Biochemist: Which surface does this minibinder cover on its target, a flavodoxin-like fold domain-containing protein from Flavobacteriales? Here are the sequences.

Target: MLHSSTLFIAGNPHADTSAFIHDLQPIIRALDIDWMALSDESSGGNFNVPALQEKLSQPTNIVLHFPLYWYSPPALVKHWLDSILTPGWAFPSTTSRLRGKSLILSITTGAPLDSFQPDGANGATLEALLLPLKRTALYCGMNWGGIVASQWNSSDSENAALSTTTKRHSDDLVARITAQG

Starting binder: SKREEIEELYRGFRERYREAARDVGRNYRSFVSGGESPEEAARRARKVMRLVDEILLERFLKQVEAVLAR

Backbone model:
Amino acid sequence: MLHSSTLFIAGNPHADTSAFIHDLQPIIRALDIDWMALSDESSGGNFNVPALQEKLSQPTNIVLHFPLYWYSPPALVKHWLDSILTPGWAFPSTTSRLRGKSLILSITTGAPLDSFQPDGANGATLEALLLPLKRTALYCGMNWGGIVASQWNSSDSENAALSTTTKRHSDDLVARITAQG
Amino acid sequence: SKREEIEELYRGFRERYREAARDVGRNYRSFVSGGESPEEAARRARKVMRLVDEILLERFLKQVEAVLAR
Repeated sequence: MLHSSTLFIAGNPHADTSAFIHDLQPIIRALDIDWMALSDESSGGNFNVPALQEKLSQPTNIVLHFPLYWYSPPALVKHWLDSILTPGWAFPSTTSRLRGKSLILSITTGAPLDSFQPDGANGATLEALLLPLKRTALYCGMNWGGIVASQWNSSDSENAALSTTTKRHSDDLVARITAQG
Repeated sequence: SKREEIEELYRGFRERYREAARDVGRNYRSFVSGGESPEEAARRARKVMRLVDEILLERFLKQVEAVLAR
């Protein structure tokens, strides 16, 4: 496969205090994947929409990362989507600037991954919980690249477990990115 | 020439390594200022840098193999 460009978007409201993101960032950059943190792009609750739309127009693959908050993306991610997916730019799908790009979700959960099942403690799969993001991607003409998830608890910032988890997570992301196309 | 291509690949590998080291250094300072012991933060930084080094070396060697195969 020819080298496709990828943008990794960290949607953590507090990316500057996330050990997972801090460990993952140098790994992602070593993989020659571009990096952006939404918390760096928001000032006073505002995004520079034209500038961010230009960044989104460049890559073939978009990886949107966030911790799962209340079975959903954090408010920062939703606000960003509401701001950036404008008429004439993101839809209709036939003329969308996102047409043909892949969206991959990169998720962390506080709870064990196997608890996200209909008969598990969290009562639904991650796929079911994040269906609105899949529908958003499809509506904007994108391909759905699936979900990469890892359990991460901020109280478990012990370096041995964190490094193993972030390596596995990055390998899974590379596999998803490689599968697009 | 192939030698010139490989030298350029090596310079790129070195530059990406330096970029990652700067990231890890910034993260180290953030963790220590947030209350992590300097010793634990340093061990974490070393583990991440070893992983980065493995990734960059693997990519560099694949790129060199591709040049040599032409």

Structural biologist: The binder's two helices lie over a mostly helical patch, chiefly target Ala19 to Leu31, with Lys167 alongside. Every structure and outcome here is computed, and none is confirmed by experiment. We compare each mutant with the template, the best design so far.

Biochemist: True or false: N27D weakens binding.

Structural biologist: True, the predicted loss is large. Asn27, on the binder's first helix, rests against target His22 and hydrogen-bonds to its side chain and backbone. With aspartate, no reliable complex emerges, perhaps because a carboxylate cannot donate hydrogen bonds as an amide does.

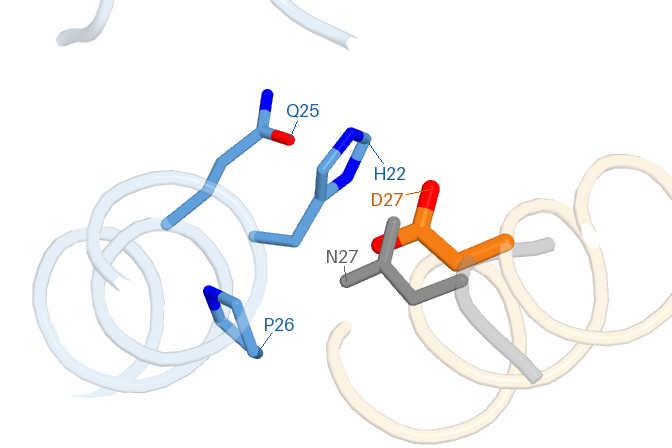
N27D near target His22, Gln25 and Pro26, with the old side chain gray, the new one orange and target residues blue. In every panel, a dashed line is a polar contact in that particular model; some don't hold up in repeat predictions, and the text doesn't count them.

Biochemist: Suppose I introduce V24W and F31L. What happens?

Structural biologist: Predicted binding stays put, so neither is kept. Binder Val24 touches target Pro26, whereas tryptophan finds no lasting partner. Binder Phe31 covers target Ala19 and His22, leucine only His22. Opposing effects could be cancelling.

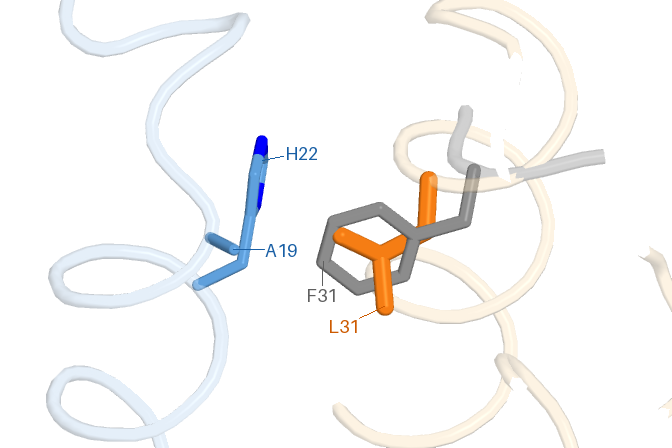
F31L beside target Ala19 and His22.

Biochemist: Good or bad for binding: N27S with R44L?

Structural biologist: Very bad, by prediction, with no dependable pose. The binder gives up both the amide facing target His22 and Arg44, on its second helix, which forms a salt bridge with target Asp23. Either loss could be responsible.

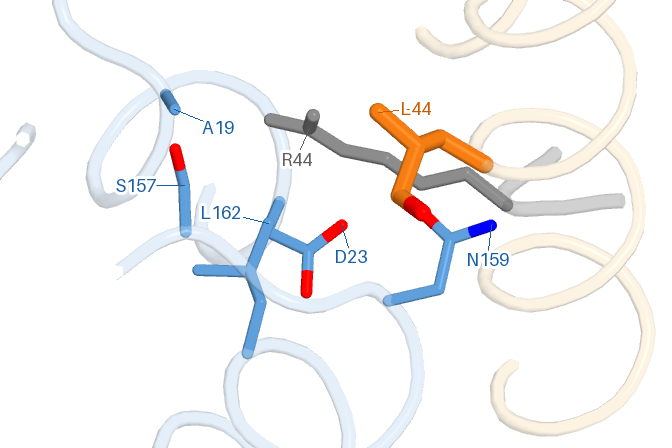
R44L near target Ala19, Asp23 and Asn159.

Biochemist: Does N27L improve on the template?

Structural biologist: No, predicted binding falls sharply, and the binder's placement is uncertain. Leucine is about asparagine's size, but its side chain cannot hydrogen-bond to target His22. Filling the space apparently isn't enough.

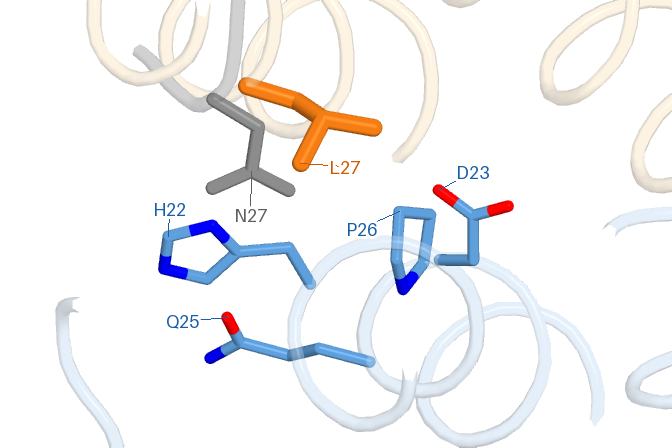
N27L near target His22, Asp23, Gln25 and Pro26.

Biochemist: Is R44Y with I55M worth synthesizing for tighter binding?

Structural biologist: No, it is expected to bind far worse and has no convincing pose. Tyrosine lacks the charge to pair with target Asp23, while methionine replaces the branched Ile55 that sits against target Ala30 and Leu31. Their effects can't be separated.

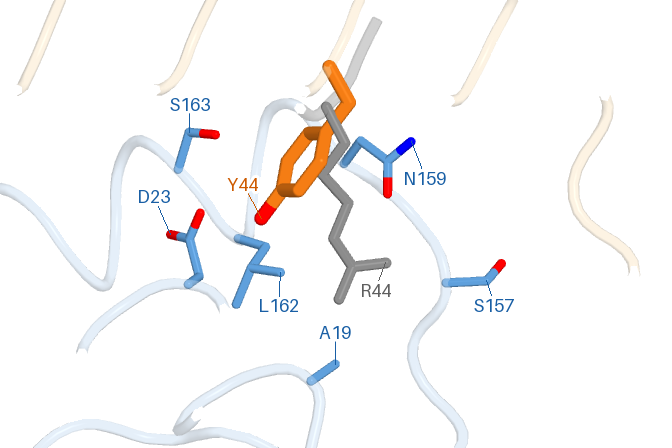
R44Y near target Ala19, Asp23 and Ser163.

Biochemist: True or false: F31L with K47L weakens binding.

Structural biologist: False, predicted binding is much stronger, and this becomes the template. Binder Leu31 keeps contact with target His22. On the second helix, Lys47 only grazes target Asn159, Ala160 and Ser163, whereas leucine settles against Asn159. Binder Arg44 also gains a hydrogen bond to the backbone of target Ala19. This mutant alone can't apportion the credit.

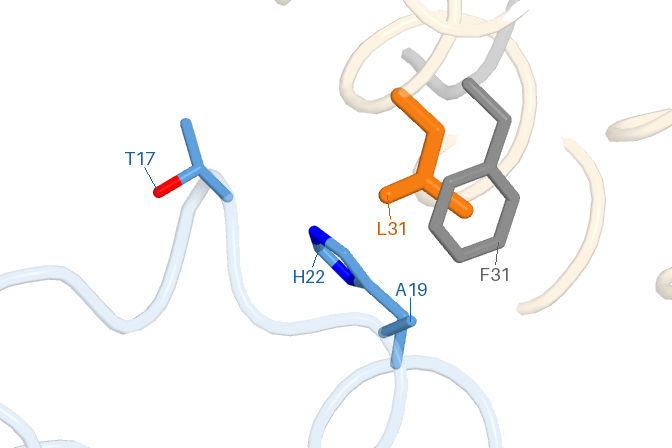
F31L near target Thr17, Ala19 and His22.

Biochemist: What happens if I add R16G?

Structural biologist: Binding holds steady in the model, and the template stays. Binder Arg16 forms a salt bridge with target Asp32 and a hydrogen bond to the backbone of target Arg29. Glycine makes neither, so these links seem dispensable.

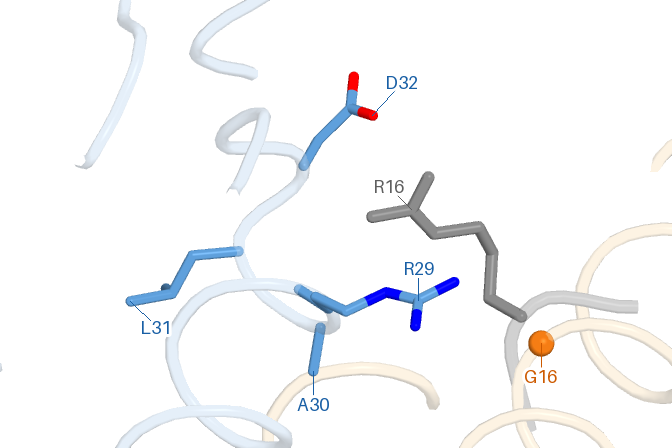
R16G near target Arg29, Ala30, Leu31 and Asp32.

Biochemist: Good or bad: L51A?

Structural biologist: Neither, as computed, so Leu51 remains. On the binder's second helix, it touches target Ile27 and Lys167, while alanine reaches only Ile27. A new salt bridge from binder Arg59 to target Asp32 may compensate, or leucine may contribute little.

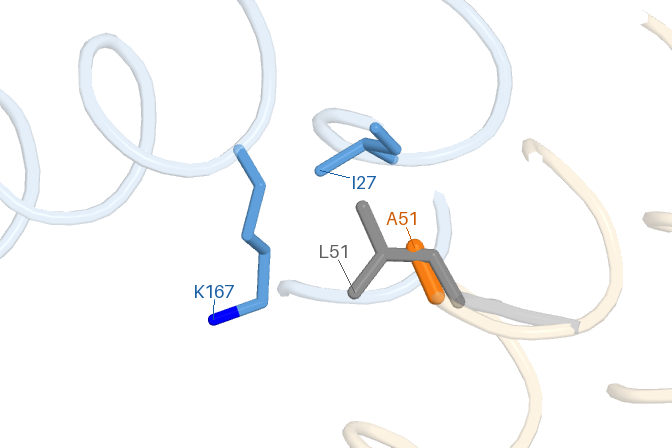
L51A facing target Ile27 and Lys167.

Biochemist: Does E40V bind better than the template?

Structural biologist: Yes, predicted binding improves, and we carry it forward. Binder Glu40 only brushes target Ser157 and Asn159, and valine just skims Ser157, so direct contacts explain little. Removing a negative charge near target Glu158 may help. Elsewhere, binder Leu47 gains target Ser163, and binder Arg59 pairs with target Asp32.

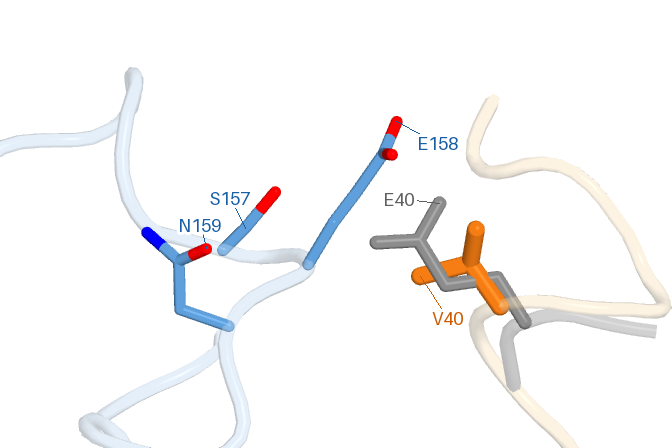
E40V near target Ser157, Glu158 and Asn159.

Biochemist: Would D23K be worth making?

Structural biologist: No, it is predicted to bind worse. Binder Asp23 hydrogen-bonds to target Gln25 and forms a salt bridge with target Arg29. Lysine still touches Gln25 but loses both bonds, and binder Asn27 loses its own bond to Gln25. A positive charge probably suits Arg29 poorly.

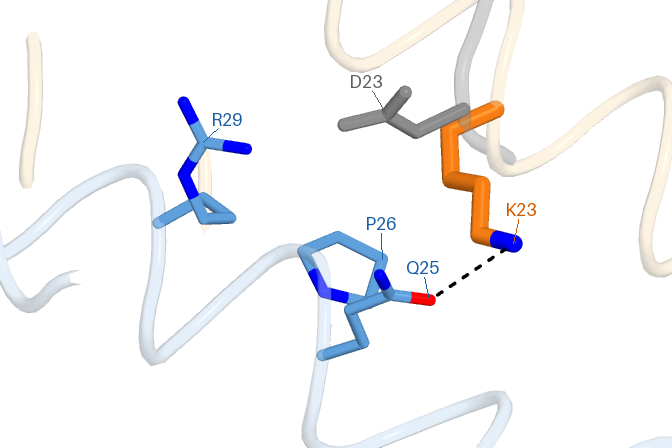
D23K near target Gln25, Pro26 and Arg29.

Biochemist: True or false: reverting with L31F weakens binding.

Structural biologist: True, predicted binding drops, so leucine stays. Both side chains touch target Ala19 and His22 here, but with phenylalanine, binder Asp23 loses hold of target Gln25. The bulkier ring may shift how the first helix sits.

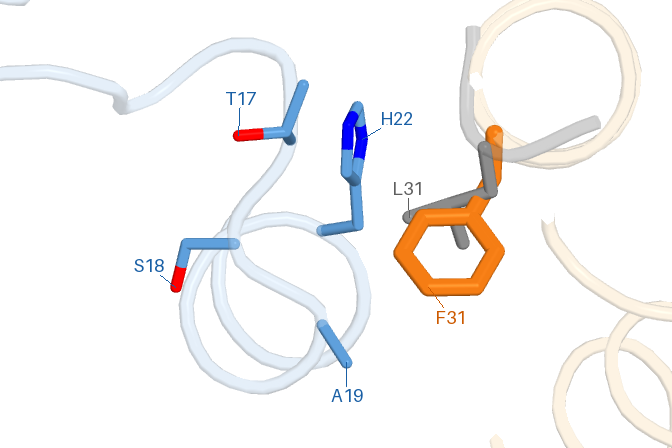
L31F near target Thr17, Ser18, Ala19 and His22.

Biochemist: And if I introduce L51F?

Structural biologist: Predicted binding increases, giving a new template. Phenylalanine keeps leucine's contacts with target Ile27 and Lys167 and extends to Ser163 and Thr164. Binder Ser30 also gains a hydrogen bond to the backbone of target Asp16. Since alanine matches leucine, I infer that the ring fills space neither uses well.

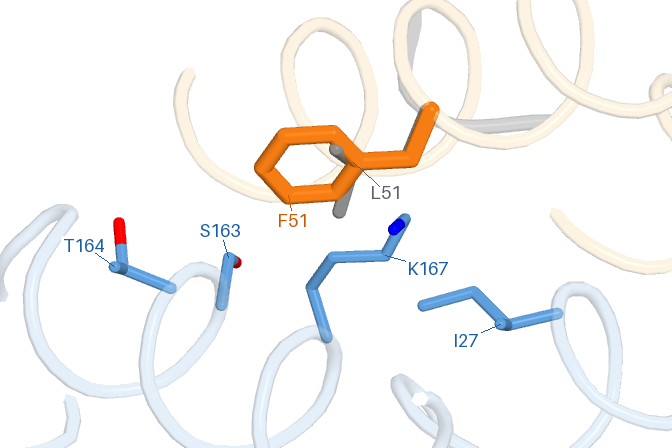
L51F among target Ile27, Ser163, Thr164 and Lys167.

Biochemist: Good or bad: E19N with R44K?

Structural biologist: Bad, with a large predicted loss. Asparagine gives up binder Glu19's salt bridge to target Arg29. Lysine preserves the salt bridge to target Asp23 but loses arginine's hydrogen bond to the backbone of target Ala19. Binder Asn27 and Ser30 shed hydrogen bonds too. Either change could be the cause.

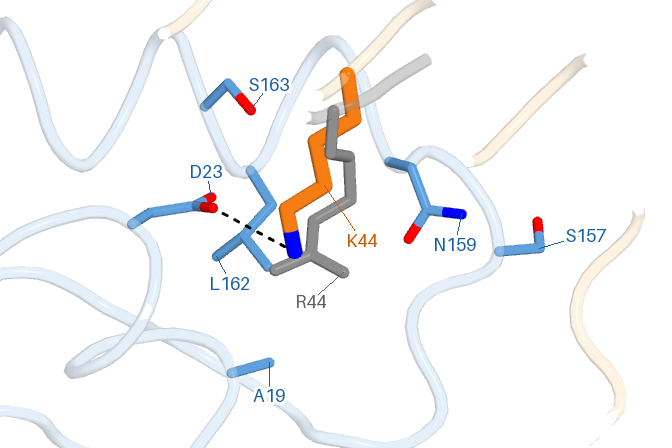
R44K near target Ala19, Asp23 and Asn159.

Biochemist: Do G12R, F13I and L47K together improve on the template?

Structural biologist: No, modelled binding declines. Binder positions 12 and 13 make no stable target contact before or after. Leu47 lies against target Ala160 and Ser163; lysine keeps Ser163 and hydrogen-bonds to Thr164 and the Ala160 backbone. Yet the binder's Glu19 loses target Arg29 and its Asn27 loses target Gln25. New bonds may come at the expense of old ones, though no change is isolated.

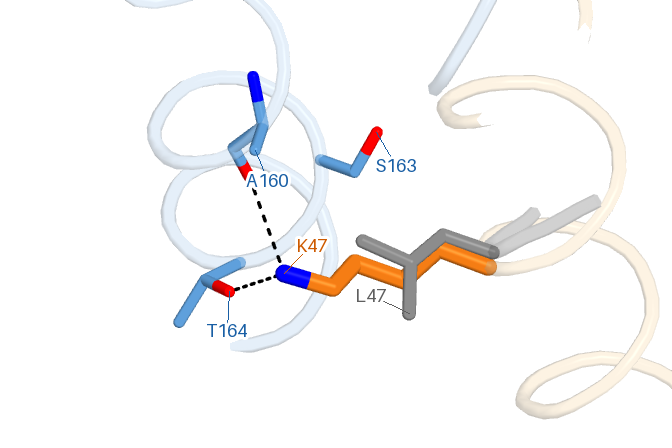
L47K near target Ala160, Ser163 and Thr164.

Biochemist: Is G34N with R59I and Q63R worth synthesizing?

Structural biologist: Probably not, since predicted binding looks unchanged and the template stands. Binder Asn34 touches target Thr17, where glycine had no steady partner. Ile59 trades arginine's contacts with target Ala30 and Asp32 for target Met1, which Arg63 also reaches, unlike glutamine. Gains and losses may balance.

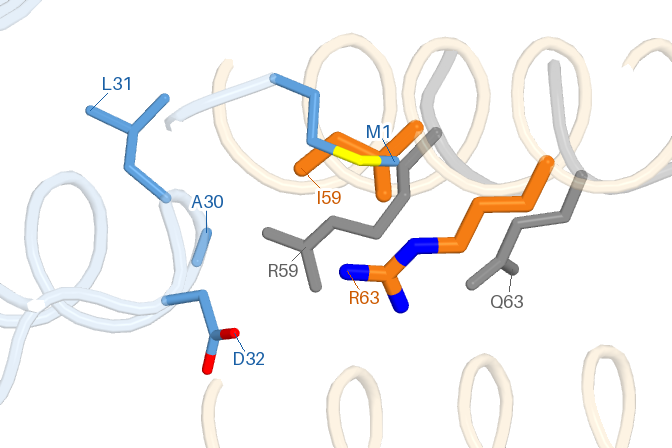
R59I and Q63R near target Met1, Ala30, Leu31 and Asp32.

Biochemist: True or false: Y17H, G34N and E36M together weaken binding.

Structural biologist: False, predicted binding is stronger, and all three are kept. Binder position 17 has no lasting target contact either way. Asn34, ending the first helix, touches target Thr17 and now also hydrogen-bonds to the backbone of target Asp16. In the binder's loop, Met36 rests on target Ser157, which glutamate hardly reached. The new contacts plausibly help, but no single change can claim the gain.

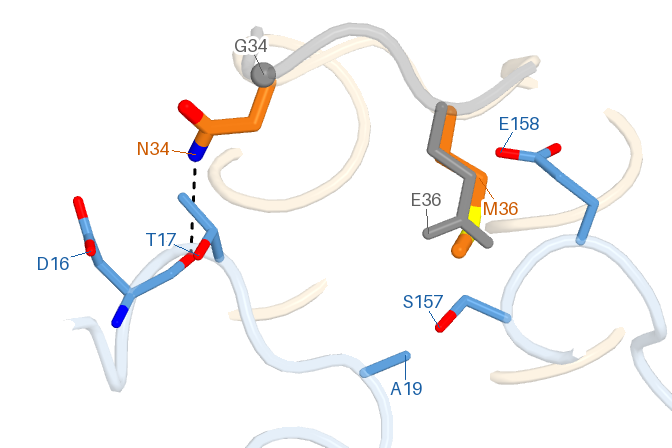
E36M and G34N near target Asp16, Thr17, Ala19, Ser157 and Glu158.

Biochemist: Which design is best overall?

Structural biologist: That mutant, carrying Y17H, F31L, G34N, E36M, E40V, K47L and L51F. It is predicted to bind far better than the start, with a confidently modelled interface.

Final binder: SKREEIEELYRGFRERHREAARDVGRNYRSLVSNGMSPEVAARRARLVMRFVDEILLERFLKQVEAVLAR

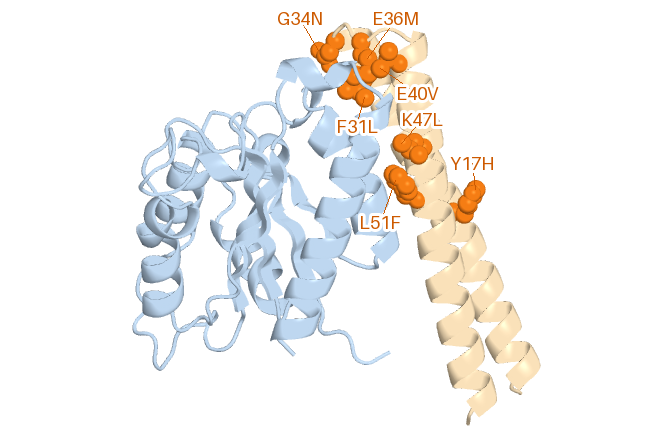
The final complex, with the target pale blue, the binder pale orange and side chains that differ from the start as orange spheres.

Biochemist: So what does this target want from a binder?

Structural biologist: The predictions favor polar anchors beside a hydrophobic face. On the binder's first helix, they favor Asn27 for target His22 and Gln25, an acid at 23 for target Arg29, and leucine over phenylalanine at 31. On the second, they favor an aromatic ring at 51, between target Ile27 and Lys167, and valine over glutamate at 40. Binder Val48, Val52, Ile55 and Leu56 complete the face over target Pro26 to Leu31, though none is varied alone.

Support for the binder's Glu19, Asn34, Met36, Arg44 and Leu47 comes only from combined changes, but every mutant replacing Arg44, the partner of target Asp23, is predicted to fare far worse. The clearest things to avoid are aspartate or leucine at binder position 27 and lysine at 23.